The binder covered a largely hydrophobic surface of the oxidoreductase UcpA from the Terrabacteria group, made up of a helix, the strand beside it and nearby loops.

Target sequence: MAKLDGKVALITGAALGLGQGIASVYAKYGAKLCLFDRDPQVEATAQELRDSYQIDIISYIGDVSRLEDLEAAVSQTIQAFGHLDIACCNAGICKLAPFEEMTDQIRDQHINVNIKGVWNTCQATIKPMLKQRAGAIVIASSVTGGFGC

Starting binder, a 70-residue minibinder: SNIFYFPIGPDDDDDEDNYEREGSHVLEADNGQRYRLTFEWVKRGDRMRVTMRLKNLETGEEIEQVIAEI

Predicted complex (target, then binder):
């Protein structure tokens, strides 16, 4: 059996880069996935992984700065796969946007957009994990490519 | 490239019906600002509560919110 067989993971920032790499590893190990990114290329990434590893993957085009987008993606993940075991948050996903600082209610303290995305992802995914009494949150740091991981 | 891992549930030494767990990790935003994100998970019988805190390490400003409770 693959190491993640039977596991369901939601991965933010999954269209390209570190998130795409994480998604590829998770798919190789048998996880079912929800790939989340604001870049529509996440749908192509999802299709490439389906073709490569013959696993169930859904994609969601959304913005981690919008909690409602993450809540919708979590809902679709549970509808498709029954549960959510792993939430993988990638810091540094929202870059080059003209709105790099938060302007939302509780997060109106000019929290950096990447950090807001991590907060929202954790908030949206923890609720089903509480109901399941099981799960894990994984946060990847914003350093890309430099560590030789 | 740091990985923060926060599993839901008790540690090996916890009473599985009554425990508190706290974990924290320093996040660095793409503009260089550093934040400490902290999770606090409290279970008392069938009730569970998760609190998140975020502290800007450059300014000292901090927010805290109960993000889930059952």
């Amino acid at each position: 059996m693959a190491k993640l067989d039977g596991k369901v993971a939601l991965i933010t920032g999954a269209a390209l880069g570190l998130g795409q790499g994480i998604a590829s590893v998770y798919a190789k190990y048998g996880a079912k996935l929800c790939l989340f990114d604001r870049d529509p290329q996440v749908e192509a990434t999802a299709q490439e992984l389906r073709d490569s590893y013959q696993i169930d993957i859904i994609s969601y085009i959304g913005d981690v700065s919008r909690l409602e987008d993450l809540e919708a993606a979590v809902s679709q993940t549970i509808q498709a796969f029954g549960h959510l075991d792993i939430a993988c948050c990638n810091a540094g996903i929202c870059k080059l946007a003209p709105f790099e600082e938060m302007t939302d209610q509780i997060r109106d303290q000019h929290i950096n957009v990447n950090i807001k995305g991590v907060w929202n992802t954790c908030q949206a995914t923890i609720k089903p994990m509480l109901k399941q009494r099981a799960g894990a949150i994984v946060i990847a740091s914003s350093v890309t490519g430099g560590f030789g991981c | 490239s740091n990985i923060f891992y926060f599993p839901i549930g008790p540690d090996d030494d916890d009473d599985e019906d009554n425990y508190e767990r706290e974990g924290s990790h320093v996040l660095e935003a793409d503009n260089g600002q550093r934040y400490r994100l902290t999770f606090e998970w409290v279970k008392r019988g069938d009730r569970m509560r998760v609190t998140m805190r975020l502290k800007n390490l450059e300014t000292g400003e901090e927010i805290e919110q109960v993000i889930a409770e059952i």

The binder's first strand paired with the target's backbone at G135, I137, I139 and S141, while the rest of its sheet lay over the helix bearing target I115, W119, C122, I126 and L130. Every structure and binding change below was computed by a model, not measured. Each mutant was compared with the working design, the best one up to that point.

## Mutant 1: V50F

With V50F introduced, the binder's predicted affinity for the target rose. Both side chains reached from the fourth strand to target I126 and L130, so the larger ring probably covered the same nonpolar patch more fully. Binder I67 also gained target W119, while M48 left L130. This mutant became the working design.

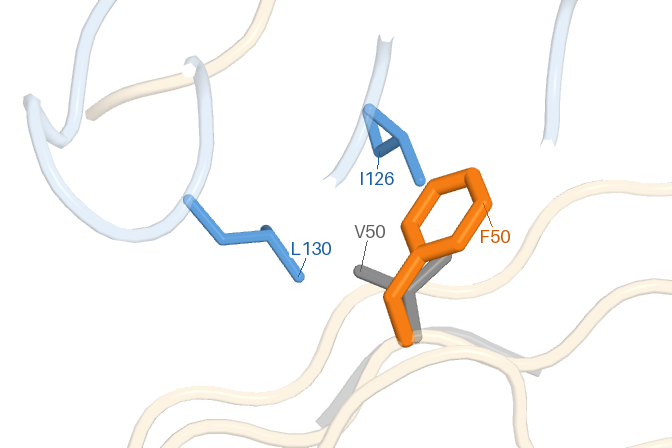
V50F beside target I126 and L130, with the old side chain gray, the new one orange and target residues blue. Dashes in these pictures mark polar contacts in a single prediction; only those that persist from model to model count as bonds in the text.

## Mutant 2: Y5F/F6Y/M52T/I67L

Given Y5F/F6Y/M52T/I67L, the model expected greatly diminished binding. Position 5 kept its contacts, Y6 added packing against target I137 and I139, and L67 reached target C122. The short, polar T52, however, lost C122 and held only target W119. That was a plausible cost, though the four substitutions could not be separated. None was kept.

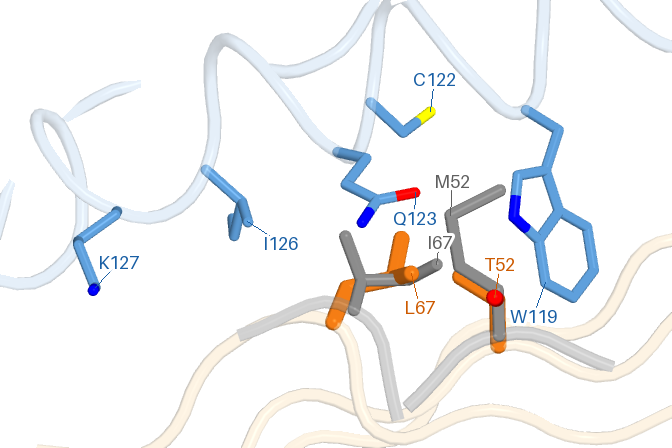
I67L and M52T with target W119, C122, Q123, I126 and K127.

## Mutant 3: F50M/L54H

Under F50M/L54H, predicted affinity went down sharply. M50 retained target I126 but lost L130. On the same strand, L54 had nestled among target I111, I115 and W119, and histidine gave up I115. A polar ring probably suited this greasy site poorly, but either substitution could have contributed, and both were dropped.

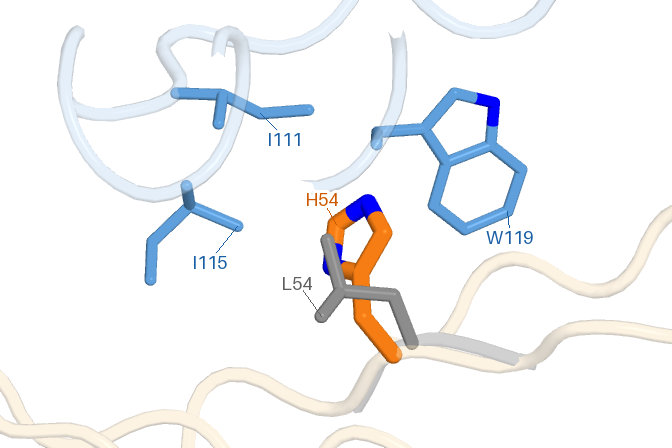
L54H among target I111, I115 and W119.

## Mutant 4: F6Q/D30E/F39W/F50D

With F6Q/D30E/F39W/F50D in place, modelled affinity fell steeply. Q6 preserved the backbone pairing with target I137. In the loop, E30 lost the hydrogen bonds to target N112 and N114, while W39 traded target I137 for I139. D50 lost target I126 and set a carboxylate against L130. Burying charge there was likely costly, although this was not tested alone. The working design stood.

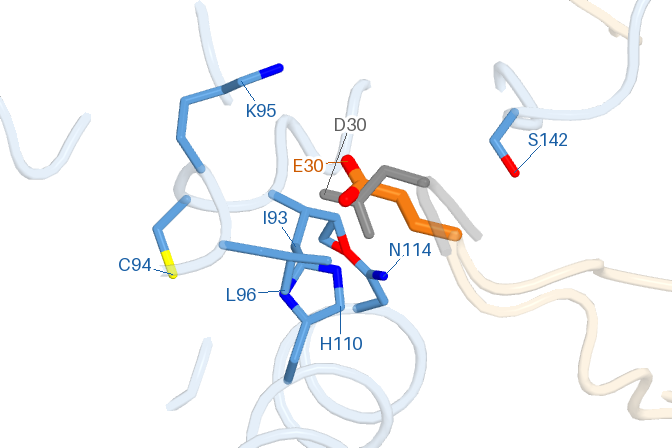
D30E near target K95, L96, H110 and N114.

## Mutant 5: P7Q/M48Q

Given P7Q/M48Q, the model expected improved binding. Position 7 only grazed target G135 and A136 in either form. M48 had leaned on target R133, whereas Q48 lay against target L130 and hydrogen-bonded to its backbone. An amide can satisfy an exposed carbonyl at a helix end, making M48Q the likelier contributor. Binder I8 and I70 also gained contacts nearby. Both substitutions were carried forward.

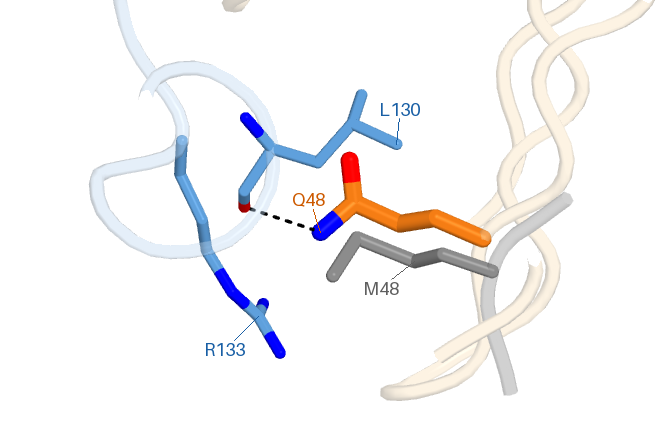
M48Q beside target L130 and R133.

## Mutant 6: Q7P/W41Y/I63F/Q65E

Under Q7P/W41Y/I63F/Q65E, predicted affinity went up. Proline returned to position 7 with no change in its contacts. Y41 rested on target L130, which W41 had by then only brushed. On the fifth strand, F63 replaced an aliphatic contact with target W119 by an aromatic one, and E65 stayed on W119 while adding a salt bridge to target R107. Any of these could have helped, and all four substitutions entered the working design.

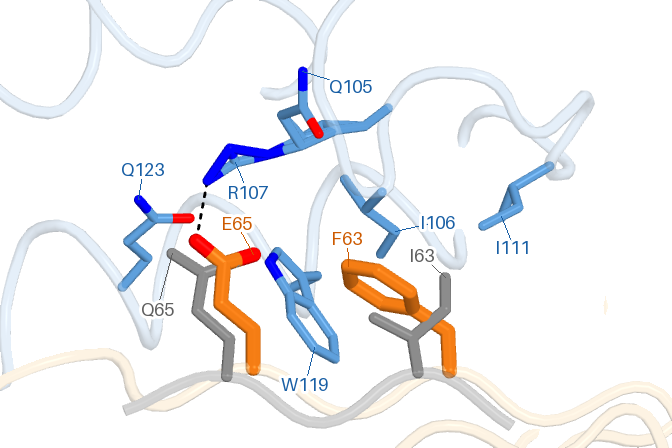
I63F and Q65E with target R107, I111, W119 and Q123.

## Mutant 7: F63K/E65F

With F63K/E65F introduced, predicted affinity fell. K63 found no stable partner, leaving its share of target W119 uncovered. F65 still touched W119 but could not pair with target R107. The loss of ring packing, charge pairing or both may have been responsible, and the pair was discarded.

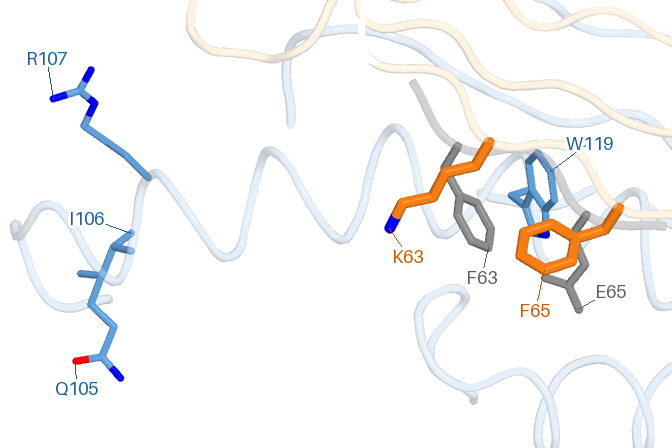
F63K and E65F near target R107 and W119.

## Mutant 8: E16P/F39M

Given E16P/F39M, the model expected essentially unaltered binding. Loop position 16 had no lasting contact with the target before or after. On the third strand, M39 met target C122 and I137 just as phenylalanine had, suggesting that a flexible hydrophobe could stand in for the ring. The working design stayed as it was.

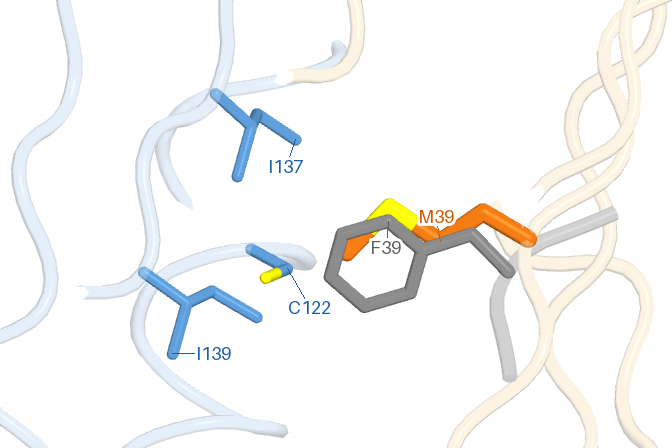
F39M with target C122, I137 and I139.

## Mutant 9: M52L

Under M52L, modelled affinity went down. Methionine had stretched along the target helix over W119, C122 and Q123, but leucine reached only W119. As the sole substitution, it suggested that hydrophobicity was not enough here and that a long, unbranched shape mattered. M52 was retained.

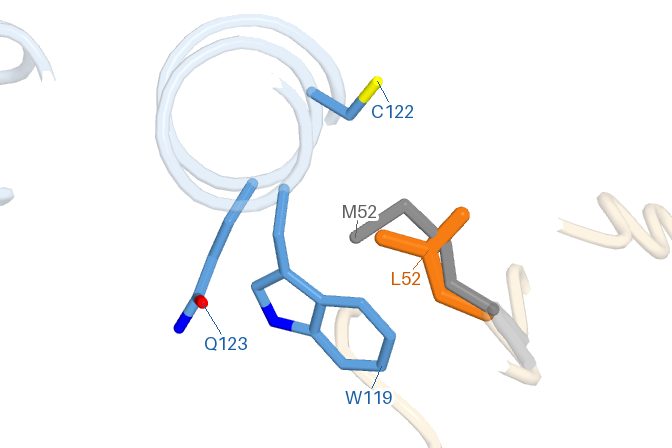
M52L against target W119, C122 and Q123.

## Mutant 10: E16P

With E16P alone, predicted affinity held steady. Neither the charged glutamate nor the rigid proline engaged the target consistently, so this loop position appeared to contribute little. The substitution was not adopted.

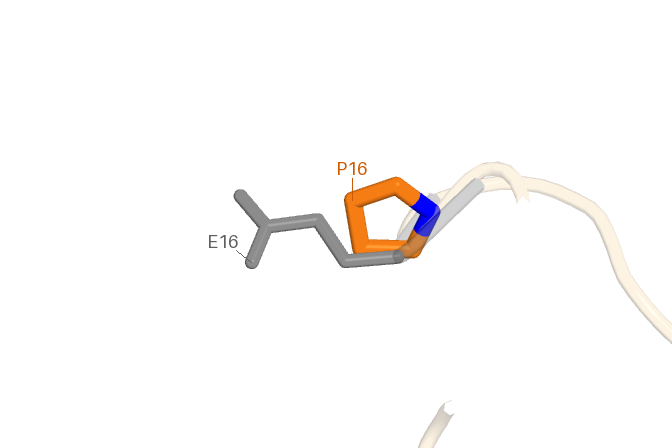
E16P, with no target residue close enough to be drawn.

## Mutant 11: M52L/I70V

Given M52L/I70V, the model expected diminished binding. L52 again lost target C122 and Q123. At the binder's C-terminus, the shorter V70 kept target L130 but lost K131. Since M52L had been unfavorable alone, it could account for the decline without any help from I70V. Neither was kept.

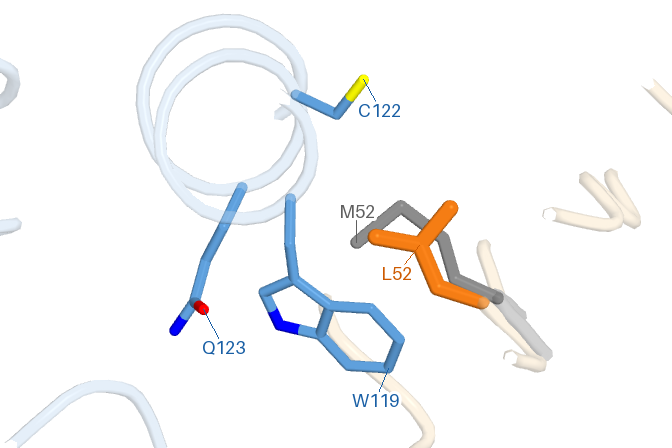
M52L with target W119, C122 and Q123.

## Mutant 12: Y41Q/F50V

Under Y41Q/F50V, predicted affinity dropped a long way. Q41 scarcely reached target L130, where tyrosine had packed. V50 touched both target I126 and L130, while F50 in the working design touched only I126, so a longer list of neighbors did not mean a better interface. Removing both rings probably left this end of the helix poorly covered, and binder I8 lost target I126 and A134 too. Both aromatics stayed.

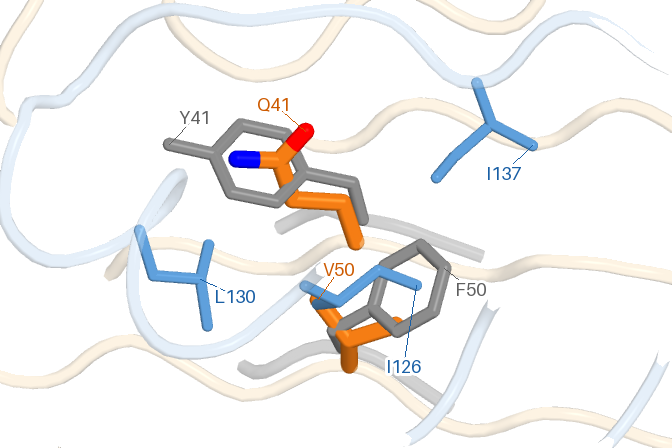
F50V and Y41Q near target I126, L130 and I137.

## Mutant 13: Q48R

With Q48R introduced, computed affinity fell. Arginine gave up both the packing on target L130 and the hydrogen bond to its backbone, and lay against target R133 instead. The lost bond and the repulsion between like charges offered a reasonable explanation. Q48 remained.

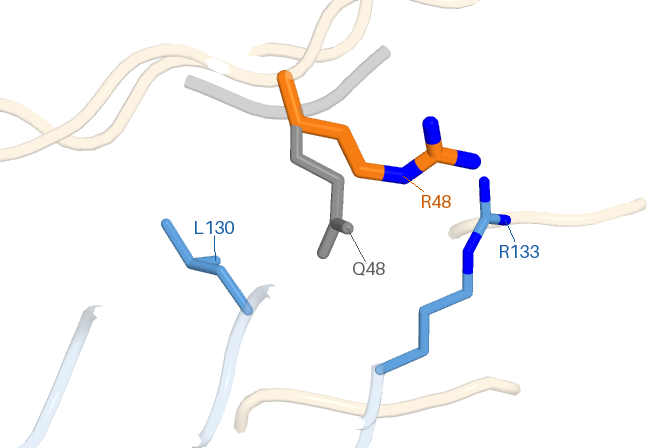
Q48R beside target L130 and R133.

## Mutant 14: I8W/L27Y/E28H/M52W

Given I8W/L27Y/E28H/M52W, the model expected much weaker binding, and the binder shifted on the target. W8 touched more residues but lost the backbone hydrogen bond to target G135. Y27 left target I115 and V118 for I139, S141 and F147, and the backbone of H28 bonded to target G146 instead of N114. W52 met target V118 and W119 but lost C122 and Q123. The added bulk probably could not fit the original arrangement, though no single substitution could be blamed. All were rejected.

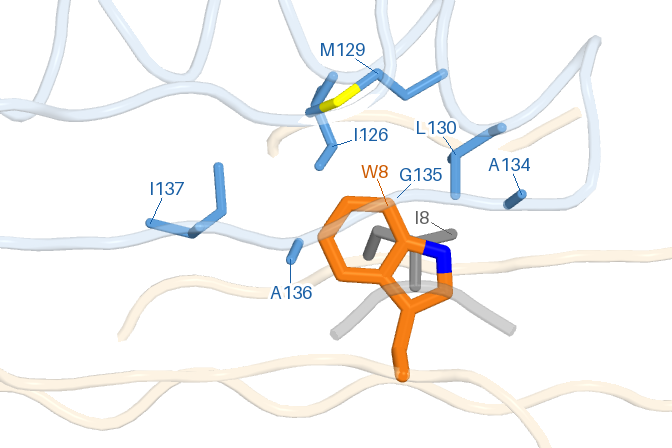
I8W among target I126, M129, L130 and A134 through I137.

## Mutant 15: L27V/E28N/Y35F/F63Y

Under L27V/E28N/Y35F/F63Y, predicted affinity declined. The shorter V27 kept target I115 but lost V118, and position 28 lost its backbone hydrogen bond to target N114. Binder A29 and D30 also lost contacts. F35 and Y63 preserved their packing on target I115 and W119, respectively, so loosening along the second strand seemed the likelier cause. The working design was unchanged.

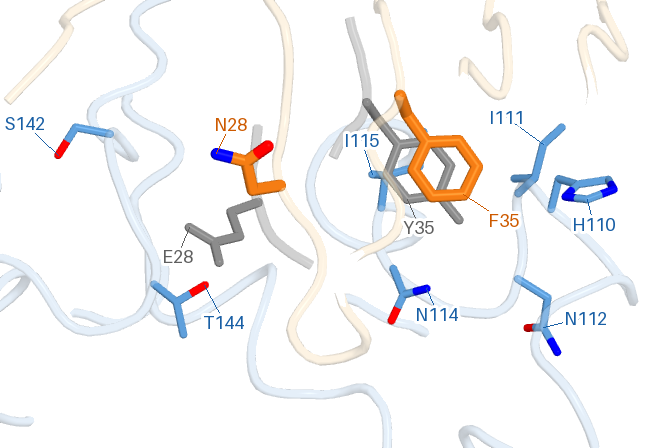
E28N and Y35F near target N112, N114, I115 and T144.

## Mutant 16: D30E/E65F

With D30E/E65F in place, modelled affinity fell. The longer E30 lay against target K95, giving up the packing and backbone hydrogen bond that position 30 had made with target N114. F65 again kept target W119 without the salt bridge to R107. Both mutants containing E65F had now fared worse, which hinted at a role for the salt bridge without isolating it. Neither substitution was kept.

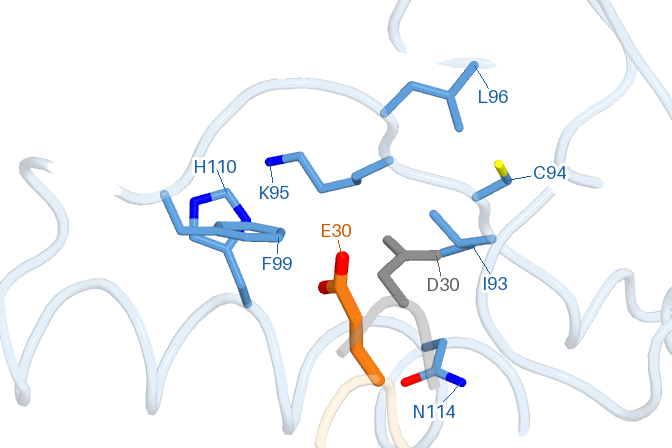
D30E near target K95, L96, F99 and N114.

## Mutant 17: M52A

Given M52A, the model expected reduced binding. Alanine touched target W119 but fell short of C122 and Q123, much as leucine had. Threonine, leucine, tryptophan and alanine had all lost C122, supporting the inference that methionine's slender reach suited this site. M52 stayed.

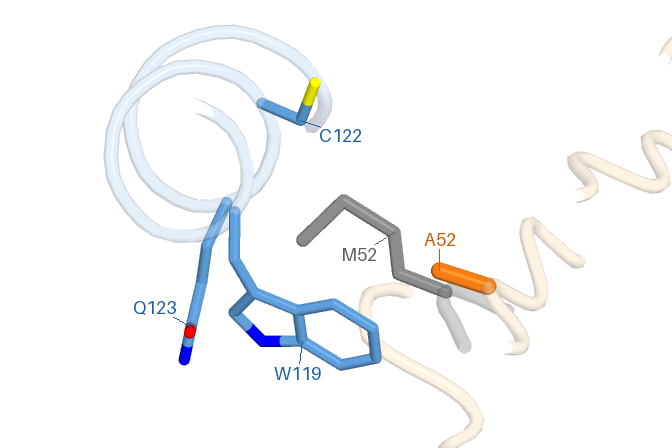
M52A against target W119, C122 and Q123.

## Mutant 18: A29L

Under A29L, predicted affinity held about level. Leucine met target N112 and I115, as alanine had, so the extra bulk found no new partner. Neighboring binder D30 lost its hold on target N114 without an evident net penalty, a reason not to blame that contact alone for earlier declines. A29 was retained.

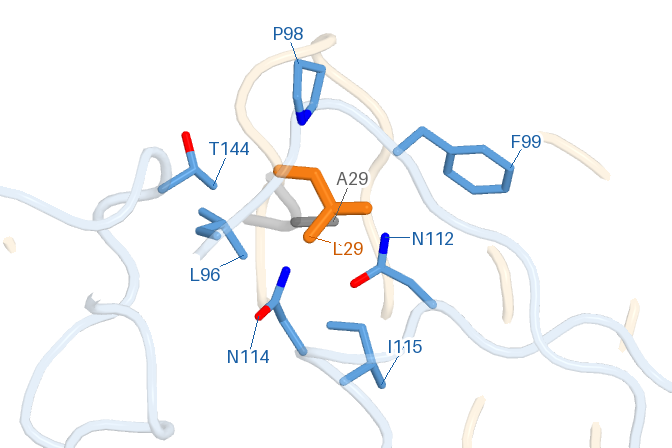
A29L near target L96, F99, N112, N114 and I115.

## Mutant 19: I70V

With I70V introduced, predicted affinity was about the same. Valine lost target K131 and only skimmed L130, suggesting that these terminal contacts mattered little. This also pointed to M52L as the main liability in mutant 11. The substitution was not carried forward.

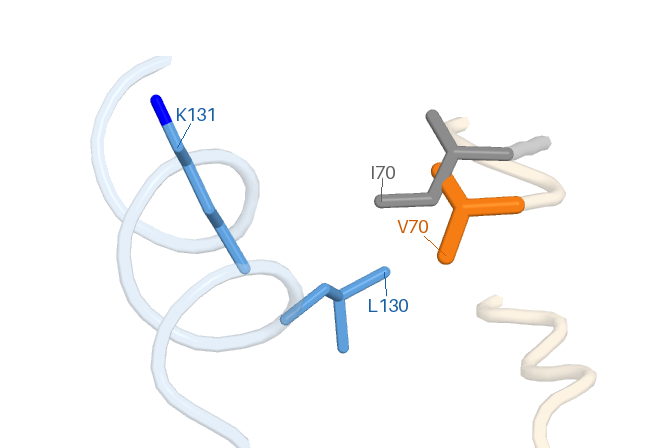
I70V beside target L130 and K131.

## The design and its target

The best design overall was mutant 6, which differed from the start by W41Y/M48Q/V50F/I63F/Q65E. Its predicted binding was far better than the starting binder's, and the model was confident in its interface.

Final sequence: SNIFYFPIGPDDDDDEDNYEREGSHVLEADNGQRYRLTFEYVKRGDRQRFTMRLKNLETGEEFEEVIAEI

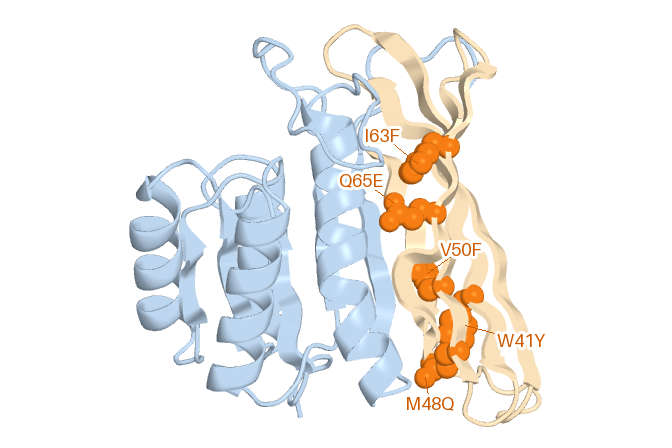
The whole final complex, with the target pale blue, the binder pale orange and side chains that differ from the start shown as orange spheres.

The predictions favored a binder that kept its first strand paired with target G135 through S141 and covered the adjacent helix with closely fitting hydrophobes. The clearest evidence, from single substitutions, supported phenylalanine at binder position 50 against target I126 and methionine at 52 across target W119, C122 and Q123. Combined substitutions were consistent with keeping I8 and Y41 near target L130, L27 and L54 on target I115, and F63 on target W119. Position 39 accepted phenylalanine or methionine, and positions 16, 29 and 70 tolerated the changes tried.

At the rim, the predictions favored polar groups with a matching partner: Q48 for the backbone of target L130 and, less certainly, E65 for target R107. They argued against a positive charge at 48 beside target R133 and against shorter or branched residues at 52. With the caution due to combined substitutions, they also disfavored polar or charged groups at 50, 54 and 63, and bulky aromatics introduced together at 8, 27 and 52.